# A nanobody interface with a bacterial DUF2249 protein

The target is a bacterial DUF2249 domain-containing protein. Its binding site combines a helical face, a short strand and a loop near the C-terminus.

Target sequence: MKNDARAGKESPIACDMGAIAPGLRGRHVATGGEVFRAVSEIRELPDGYLFRLPAEPDTLLKTAEFISLERLCCPFLGFTLAAEPEGGPVWLRLTGREGVKEFIREEVGGLLGVAIDWEVAR

Starting nanobody (VHH) sequence: EVQLVESGGGLVQPGGSLRLSCTASGMISNILAMGWYRQAPGNQRELAATITDGGLTIYADSVKGRFTISRDKNTVYLQMNSLKPEDTAVYYCHLRLLFEDGGAEDYWGQGTQVTVSS

A model of the two together, with the target as the first chain:
């Protein structure tokens, strides 16, 4: 049996824009758009997805800005931002519990306006 | 004002090839995606292929391995090989733009007919 106090603290798998200050919500949506429009590759993980981003100087800053607000409205997401050495790509890893992969597919697909084949988009 | 100019449709025999192109002009800012949707008579418009600004390519299962999408700046191309009668449709260029307020808008070309018939 899971500890009742800990099990009761899981956030619903749904974005809560109310957790972001009203004056920042438009900017946050725009920042998410900028990050995901630059994605060149998607890799599936057992618990989420890995997104390849450009190896350009401002990629890390823009993506960190996205994470700083996204973790407020989507606390059920885990985030890892990695930069490979020698000018290699930047990776954004989004993870979570059961149901989070579907959430990620719906949100990113909705943003890009396309039905992404998440099994072969590499 | 945004305009999409398509070309390259036509009539071909099964197994043939066609190359579609579409150029976006006007007030083009942050492109999210460009691509091609198709609509056969009596059916809903469906994705054929799209490419995101970052270069991620997305294909309908029915065209994988036969169609190749590519992009050069504001022009998108669809190379269609090994064409089948079921590829017969009007092909519409699609452009999705991201605006500074976070909104996105879709733009459509006039359509170009592709007919695959013996």
């Amino acid at each position: 049996m899971k500890n009742d106090a800990r099990a009761g603290k899981e956030s619903p798998i749904a974005c809560d824009m109310g957790a972001i200050a009203p004056g920042l919500r438009g900017r946050h949506v725009a920042t998410g758009g900028e990050v995901f429009r630059a994605v060149s590759e998607i890799r599936e993980l057992p618990d989420g997805y890995l997104f390849r981003l450009p190896a350009e100087p401002d990629t890390l800053l823009k993506t960190a800005e996205f994470i700083s607000l996204e973790r407020l409205c989507c606390p059920f997401l885990g985030f890892t931002l990695a930069a490979e050495p020698e000018g290699g790509p930047v990776w954004l890893r989004l993870t979570g519990r059961e149901g989070v992969k579907e959430f990620i597919r719906e949100e990113v697909g909705g943003l890009l306006g396309v039905a992404i084949d998440w099994e072969v988009a590499r | 004002e945004v305009q999409l100019v398509e070309s390259g449709g036509g009539l071909v025999q099964p197994g043939g090839s066609l190359r579609l192109s579409c150029t976006a002009s006007g007030m083009i800012s942050n492109i999210l995606a460009m691509g091609w949707y198709r609509q056969a008579p009596g059916n809903q418009r469906e994705l054929a292929a799209t490419i995101t600004d970052g270069g991620l390519t997305i294909y309908a299962d029915s065209v994988k391995g036969r169609f190749t999408i590519s992009r050069d700046k504001n022009t998108v191309y669809l190379q269609m090989n090994s064409l089948k009668p079921e590829d017969t449709a009007v092909y519409y260029c699609h452009l999705r733009l991201l605006f500074e307020d976070g909104g996105a808008e879709d733009y459509w070309g006039q359509g170009t007919q592709v007919t695959v018939s013996s």

Numbering is sequential along each chain and follows no antibody scheme. On the target, the helix carries A30, G33, E34 and R37, the strand spans S40 to I42, and L111 and L112 lead into the loop from G113 to D117.

Each mutant is made from the best design so far, the incumbent, and compared with it. All structures and outcomes here are a model's predictions, not laboratory measurements.

## CDR2 and CDR3 across the site

G54L puts a leucine in CDR2, where the binder's glycine makes a backbone-to-backbone hydrogen bond with target R37. The modelled interface deteriorates sharply. The model cannot place this mutant on the target with confidence. A plausible reason is that the close approach of the two backbones depends on glycine's small size or conformational freedom.

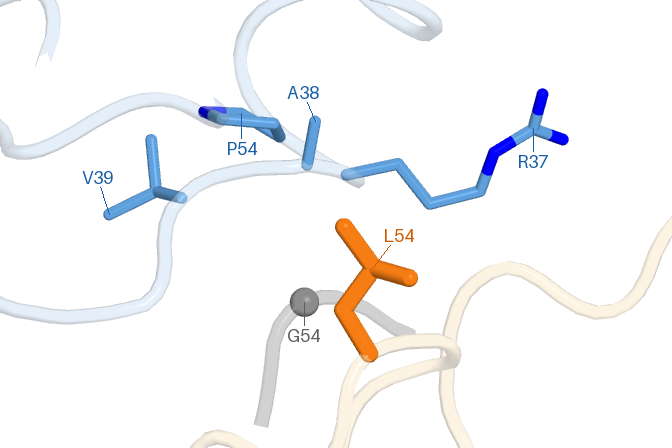
G54L beside target R37, A38 and V39, with the old side chain in gray, the new one in orange and target residues in blue. Dashes in these pictures mark polar contacts in a single prediction; the discussion ignores those that don't recur across predictions.

R96V shortens a CDR3 arginine that hydrogen-bonds to the backbone of target G110 and L111 and rests against L112 and G113. The mutant is far less likely to bind, by the model. Valine only grazes G113, and binder I31 and Y37 lose their hydrogen bonds to target R37 and G113, respectively. It probably lacks the reach and hydrogen-bond donors that this stretch of backbone favors.

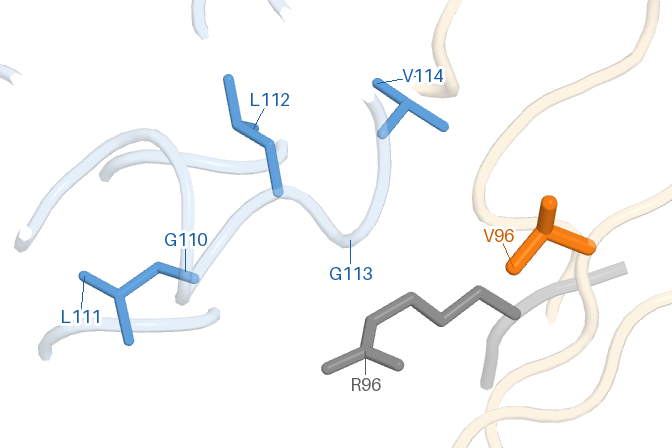
R96V with target residues G110 through V114.

T57K replaces a CDR2 threonine that has no consistent contact with the target. The mutant performs about the same in silico, and the incumbent stays. Lysine finds no steady partner either, which suggests that this side chain points away from the interface.

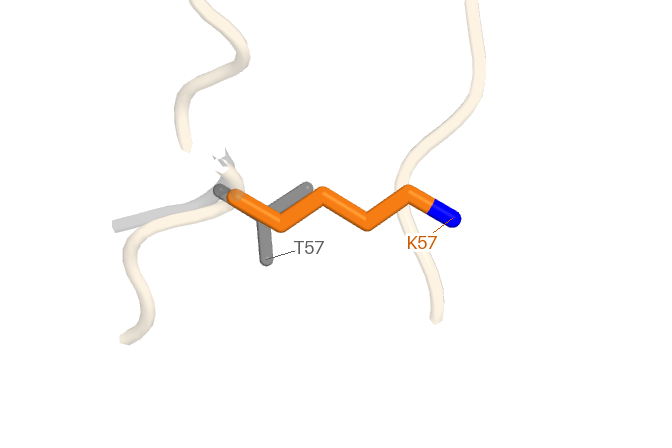
T57K, with no target residue near enough to draw.

L98K introduces a charge in CDR3, where leucine lies against G33 and E34 of the target helix. The result is expected to be a much weaker binder. The pose shifts, lysine holds no stable contact, and binder I31 and Y37 lose their hydrogen bonds. Although E34 is acidic, this patch seems to prefer a compact nonpolar side chain over the surface that G33 leaves open.

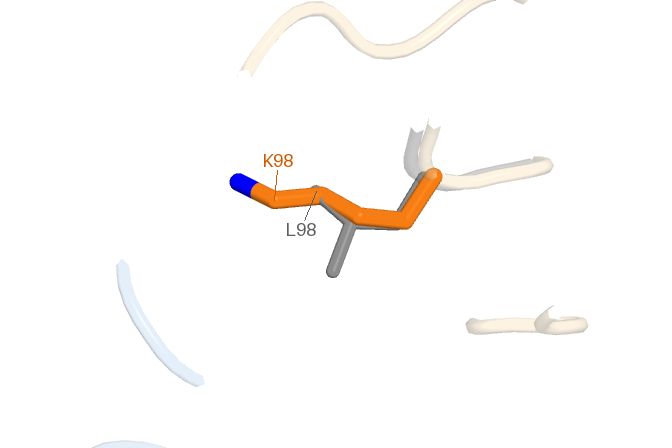
L98K, with the old binder laid onto the new pose and no target residue near enough to draw.

T50R lengthens a CDR2 residue that touches target V114. The mutant underperforms badly in silico. Arginine keeps that contact and adds hydrogen bonds to the backbone of target L112 and G113, but binder Y37 loses its own bond to G113, and binder N30 and L32 no longer rest against target R37. The bulky side chain may win its bonds by displacing its neighbors.

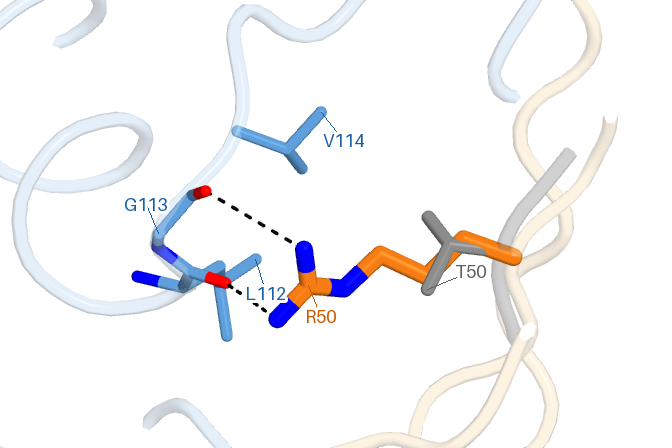
T50R beside target L112, G113 and V114.

## CDR2 along the target's strand and loops

G54A adds just a methyl group to the binder glycine that bonds with the backbone of target R37. By the model, binding becomes far less likely. Alanine touches target A38, the pose shifts, and both position 54 and binder I31 lose their hydrogen bonds to R37. Even a minimal side chain appears to disturb the way CDR1 and CDR2 meet the end of the helix.

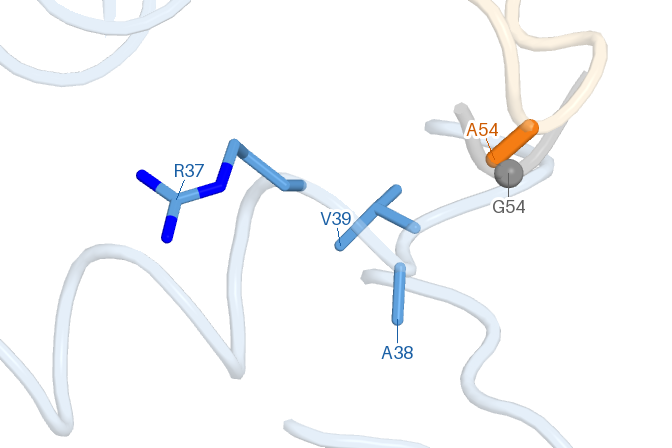
G54A with target R37, A38 and V39.

G54S offers a small polar side chain at the same backbone contact with target R37. The modelled interface deteriorates greatly. Serine hydrogen-bonds to the backbone of target R37 and V39 and touches A38, while binder I31 loses its bond to R37 and N30 stops leaning on that arginine. The new bonds apparently cannot make up for the fit that glycine allows.

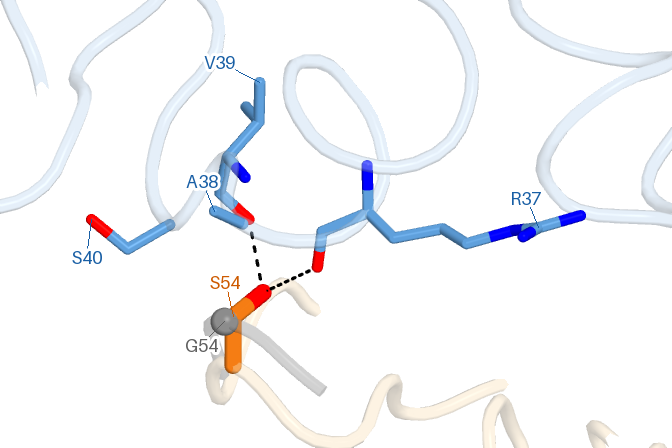
G54S with target residues R37 through S40.

L56R replaces a CDR2 leucine that lies across target S40, E41 and I42 and reaches A121. The mutant is expected to bind far more weakly. No reliable arrangement of the complex emerges, so the explanation is tentative: leucine covers a partly nonpolar surface where a charged group would be costly to bury, even with E41 nearby.

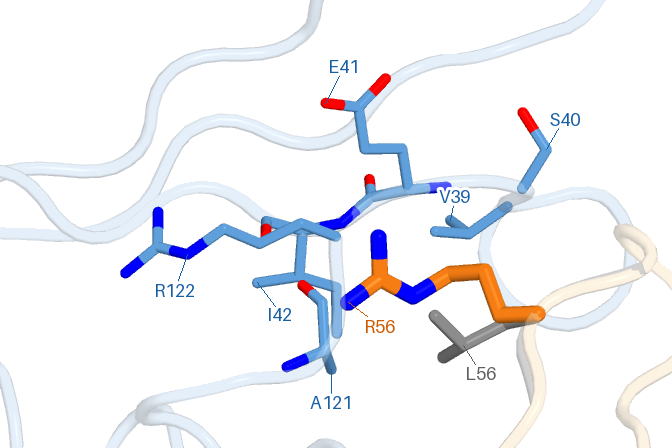
L56R laid onto the earlier design's pose, near target S40, E41, I42, A121 and R122.

I58F places an aromatic ring in CDR2, where isoleucine contacts target V114 and I116. The modelled interface improves, and this mutant becomes the incumbent. Phenylalanine keeps both contacts and reaches target A121. Binder L56 gains a contact with target V39, while binder T52 loses its hydrogen bond to that residue. The benefit may come from the way CDR2 settles against the target as much as from the ring itself.

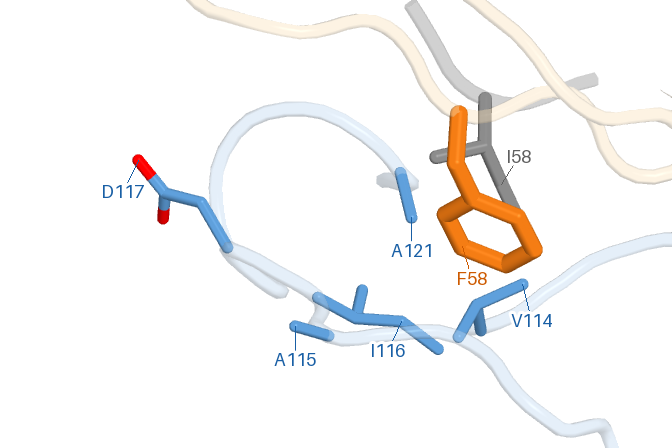
I58F with target V114 through D117 and A121.

G54H, made on the I58F background, puts a histidine at the binder's backbone contact with target R37. It underperforms the incumbent in silico. Histidine hydrogen-bonds to the R37 backbone and touches target A38 and S40, but binder N30 loses its bond to R37. As with alanine and serine, a side chain here seems to gain local contacts at the expense of CDR1.

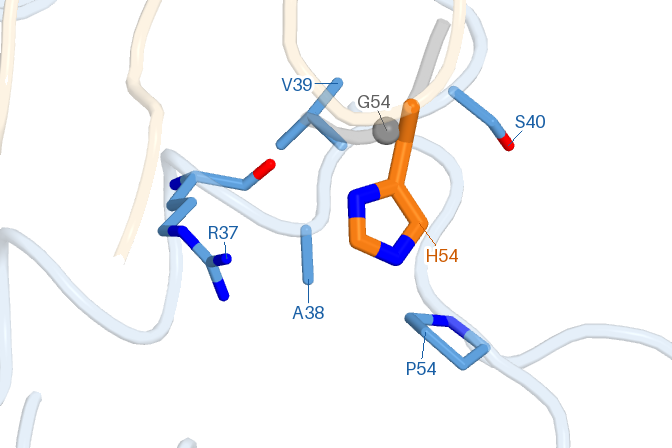
G54H with target R37 through S40 and P54.

## CDR3 and CDR1 between the helix and the C-terminal loop

L98K is now made in the I58F incumbent, where the binder's leucine touches target A30, G33 and E34. The mutant is much less likely to bind, by the model. Lysine retains only the G33 contact and forms no salt bridge with E34. Lost nonpolar coverage of the helix is the likely cost on both backgrounds.

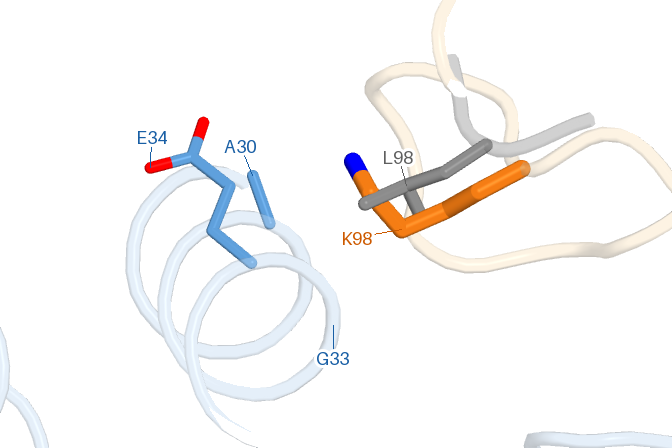
L98K facing target A30, G33 and E34.

R96L substitutes leucine for the binder arginine, which in this incumbent bonds to the backbone of target G110 and L111 and touches G113. The modelled interface deteriorates severely, and the prediction settles on no dependable pose. Leucine reaches farther than valine, but its side chain likewise offers nothing to backbone carbonyls, which may be why neither serves.

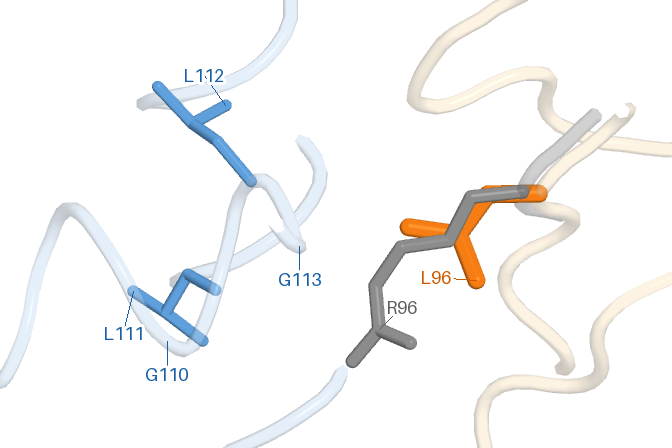
R96L beside target G110, L111, L112 and G113.

R96I puts a beta-branched side chain in place of the same arginine and its bonds to target G110 and L111. A far weaker binder is expected. The model is again unsure where the nanobody sits, consistent with the idea that hydrophobic bulk cannot stand in for arginine's polar tip.

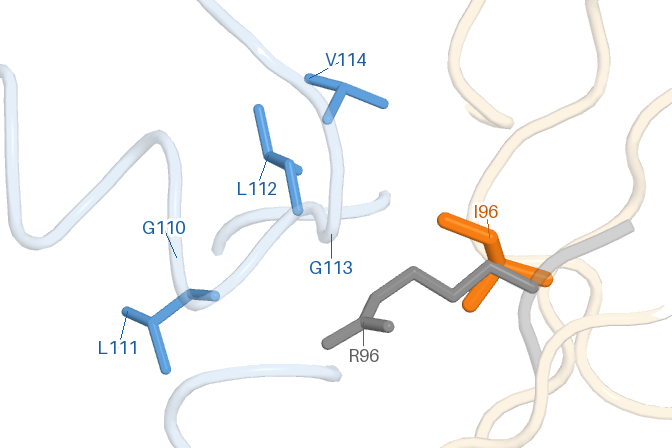
R96I with target residues G110 through V114.

L32I moves the branch point of a CDR1 side chain that contacts target G33 and R37. The mutant outperforms the incumbent in silico, so L32I/I58F is carried forward. Isoleucine keeps the R37 contact and trades G33 for target L112. Its shape probably gives it a better hydrophobic partner while preserving the hold on R37.

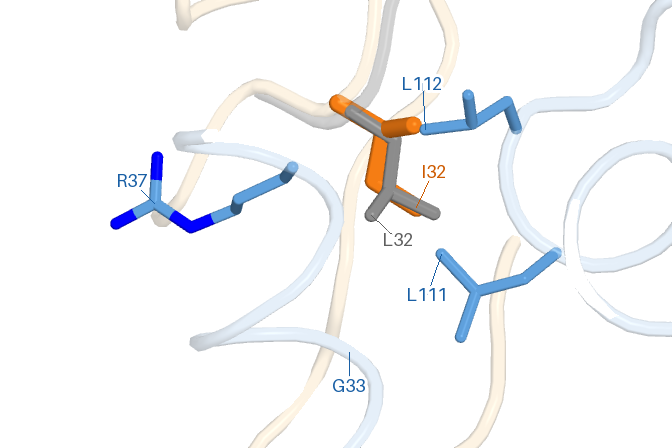
L32I among target G33, R37, L111 and L112.

R96N brings a short, neutral amide to the CDR3 position that bonds with the backbone of target G110 and L111. Binding is far less likely, by the model, and no trustworthy pose is found. Asparagine can donate hydrogen bonds, so polarity alone seems insufficient. Arginine's length, its charge or both probably matter.

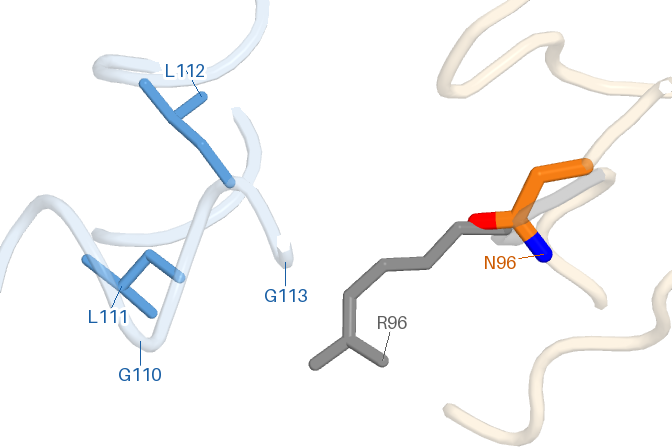
R96N beside target residues G110 through G113.

L98Y sets a large aromatic side chain where the binder's leucine meets target G33 and E34. The mutant underperforms by a wide margin in silico. Tyrosine keeps those contacts, touches target A30 and hydrogen-bonds to its backbone, yet binder N30 loses its hold on target R37. The ring may be too large to sit on the helix without disturbing CDR1.

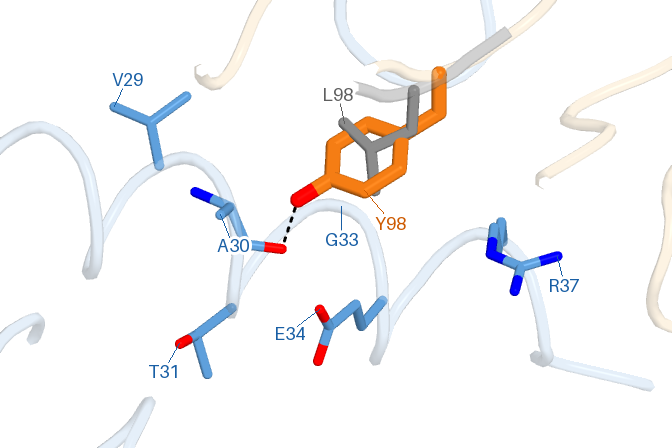
L98Y against the target helix, including A30, G33, E34 and R37.

N30R changes a CDR1 asparagine that, in the incumbent, hydrogen-bonds to target E34 and R37 and lies against R37. The modelled interface is essentially unchanged in quality, and the replacement is not kept. Arginine forms a salt bridge with E34 and still touches R37, but no longer bonds to it. One polar interaction appears to offset another.

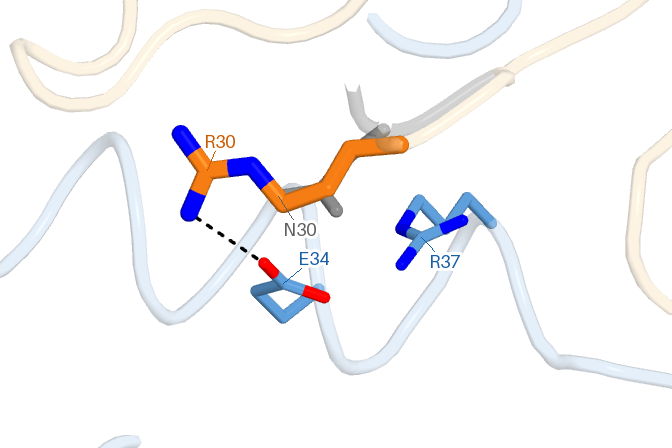
N30R with target E34 and R37.

## CDR2 against the C-terminal loop

F58G removes the binder ring that rests on target V114 and I116. The mutant is expected to be a stronger binder and becomes the incumbent. Glycine itself only brushes target A115, I116 and D117, but neighboring binder T57 gains a backbone-to-backbone hydrogen bond with D117. Binder A33 now touches V114, and binder L56 reaches I116. In exchange, binder T52 leaves target L112, and binder R96 gives up its bonds to target G110 and L111, bonding to the L112 backbone instead.

Removing the side chain probably lets the CDR2 backbone approach the loop while other residues cover the nonpolar surface. Phenylalanine and glycine would then improve on isoleucine through different ways of seating CDR2, with no simple trend in size.

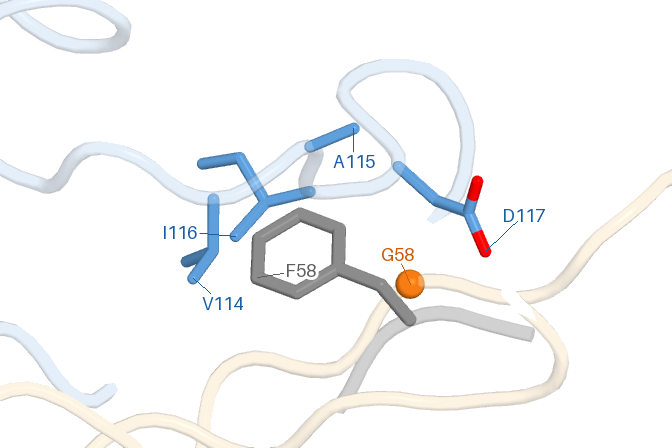
F58G beside target V114, A115, I116 and D117.

## The whole interface

The best design overall is L32I/I58G relative to the start, with position 58 having passed through phenylalanine. It far outperforms the starting nanobody in silico, and its interface is predicted with confidence.

Final sequence: EVQLVESGGGLVQPGGSLRLSCTASGMISNIIAMGWYRQAPGNQRELAATITDGGLTGYADSVKGRFTISRDKNTVYLQMNSLKPEDTAVYYCHLRLLFEDGGAEDYWGQGTQVTVSS

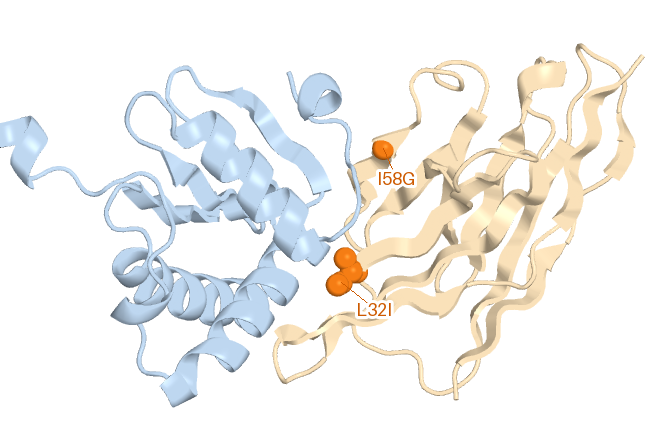
The final complex, with the target in pale blue, the binder in pale orange and side chains that differ from the start as orange spheres.

The predictions favor a binder that surrounds target R37. Binder D53 supplies a salt bridge, N30 a hydrogen bond, and I31 and G54 backbone hydrogen bonds, while isoleucine at 32 links R37 to target L112. Position 54 does best as glycine, whereas position 30 tolerates arginine.

On either side of this center, the model prefers leucines: binder L56 across the target strand and I116, and binder L98 on the helix at A30, G33 and E34. Along the target's C-terminal loop, it favors arginine at binder 96 to reach the backbone and small residues, binder A33 and T50, against V114. Glycine is the best residue tried at binder 58, in an arrangement where target D117 meets the backbone of binder T57 and Y59 and forms a salt bridge with framework K64.

The replacements to avoid in the binder, by these predictions, are any of the tested side chains at 54, arginine at 50 or 56, lysine or tyrosine at 98, and shorter neutral residues at 96. An added hydrogen bond is a poor guide by itself: T50R, G54S and L98Y each make new ones, yet each also loses CDR1 contacts with target R37 and is predicted to bind much more weakly.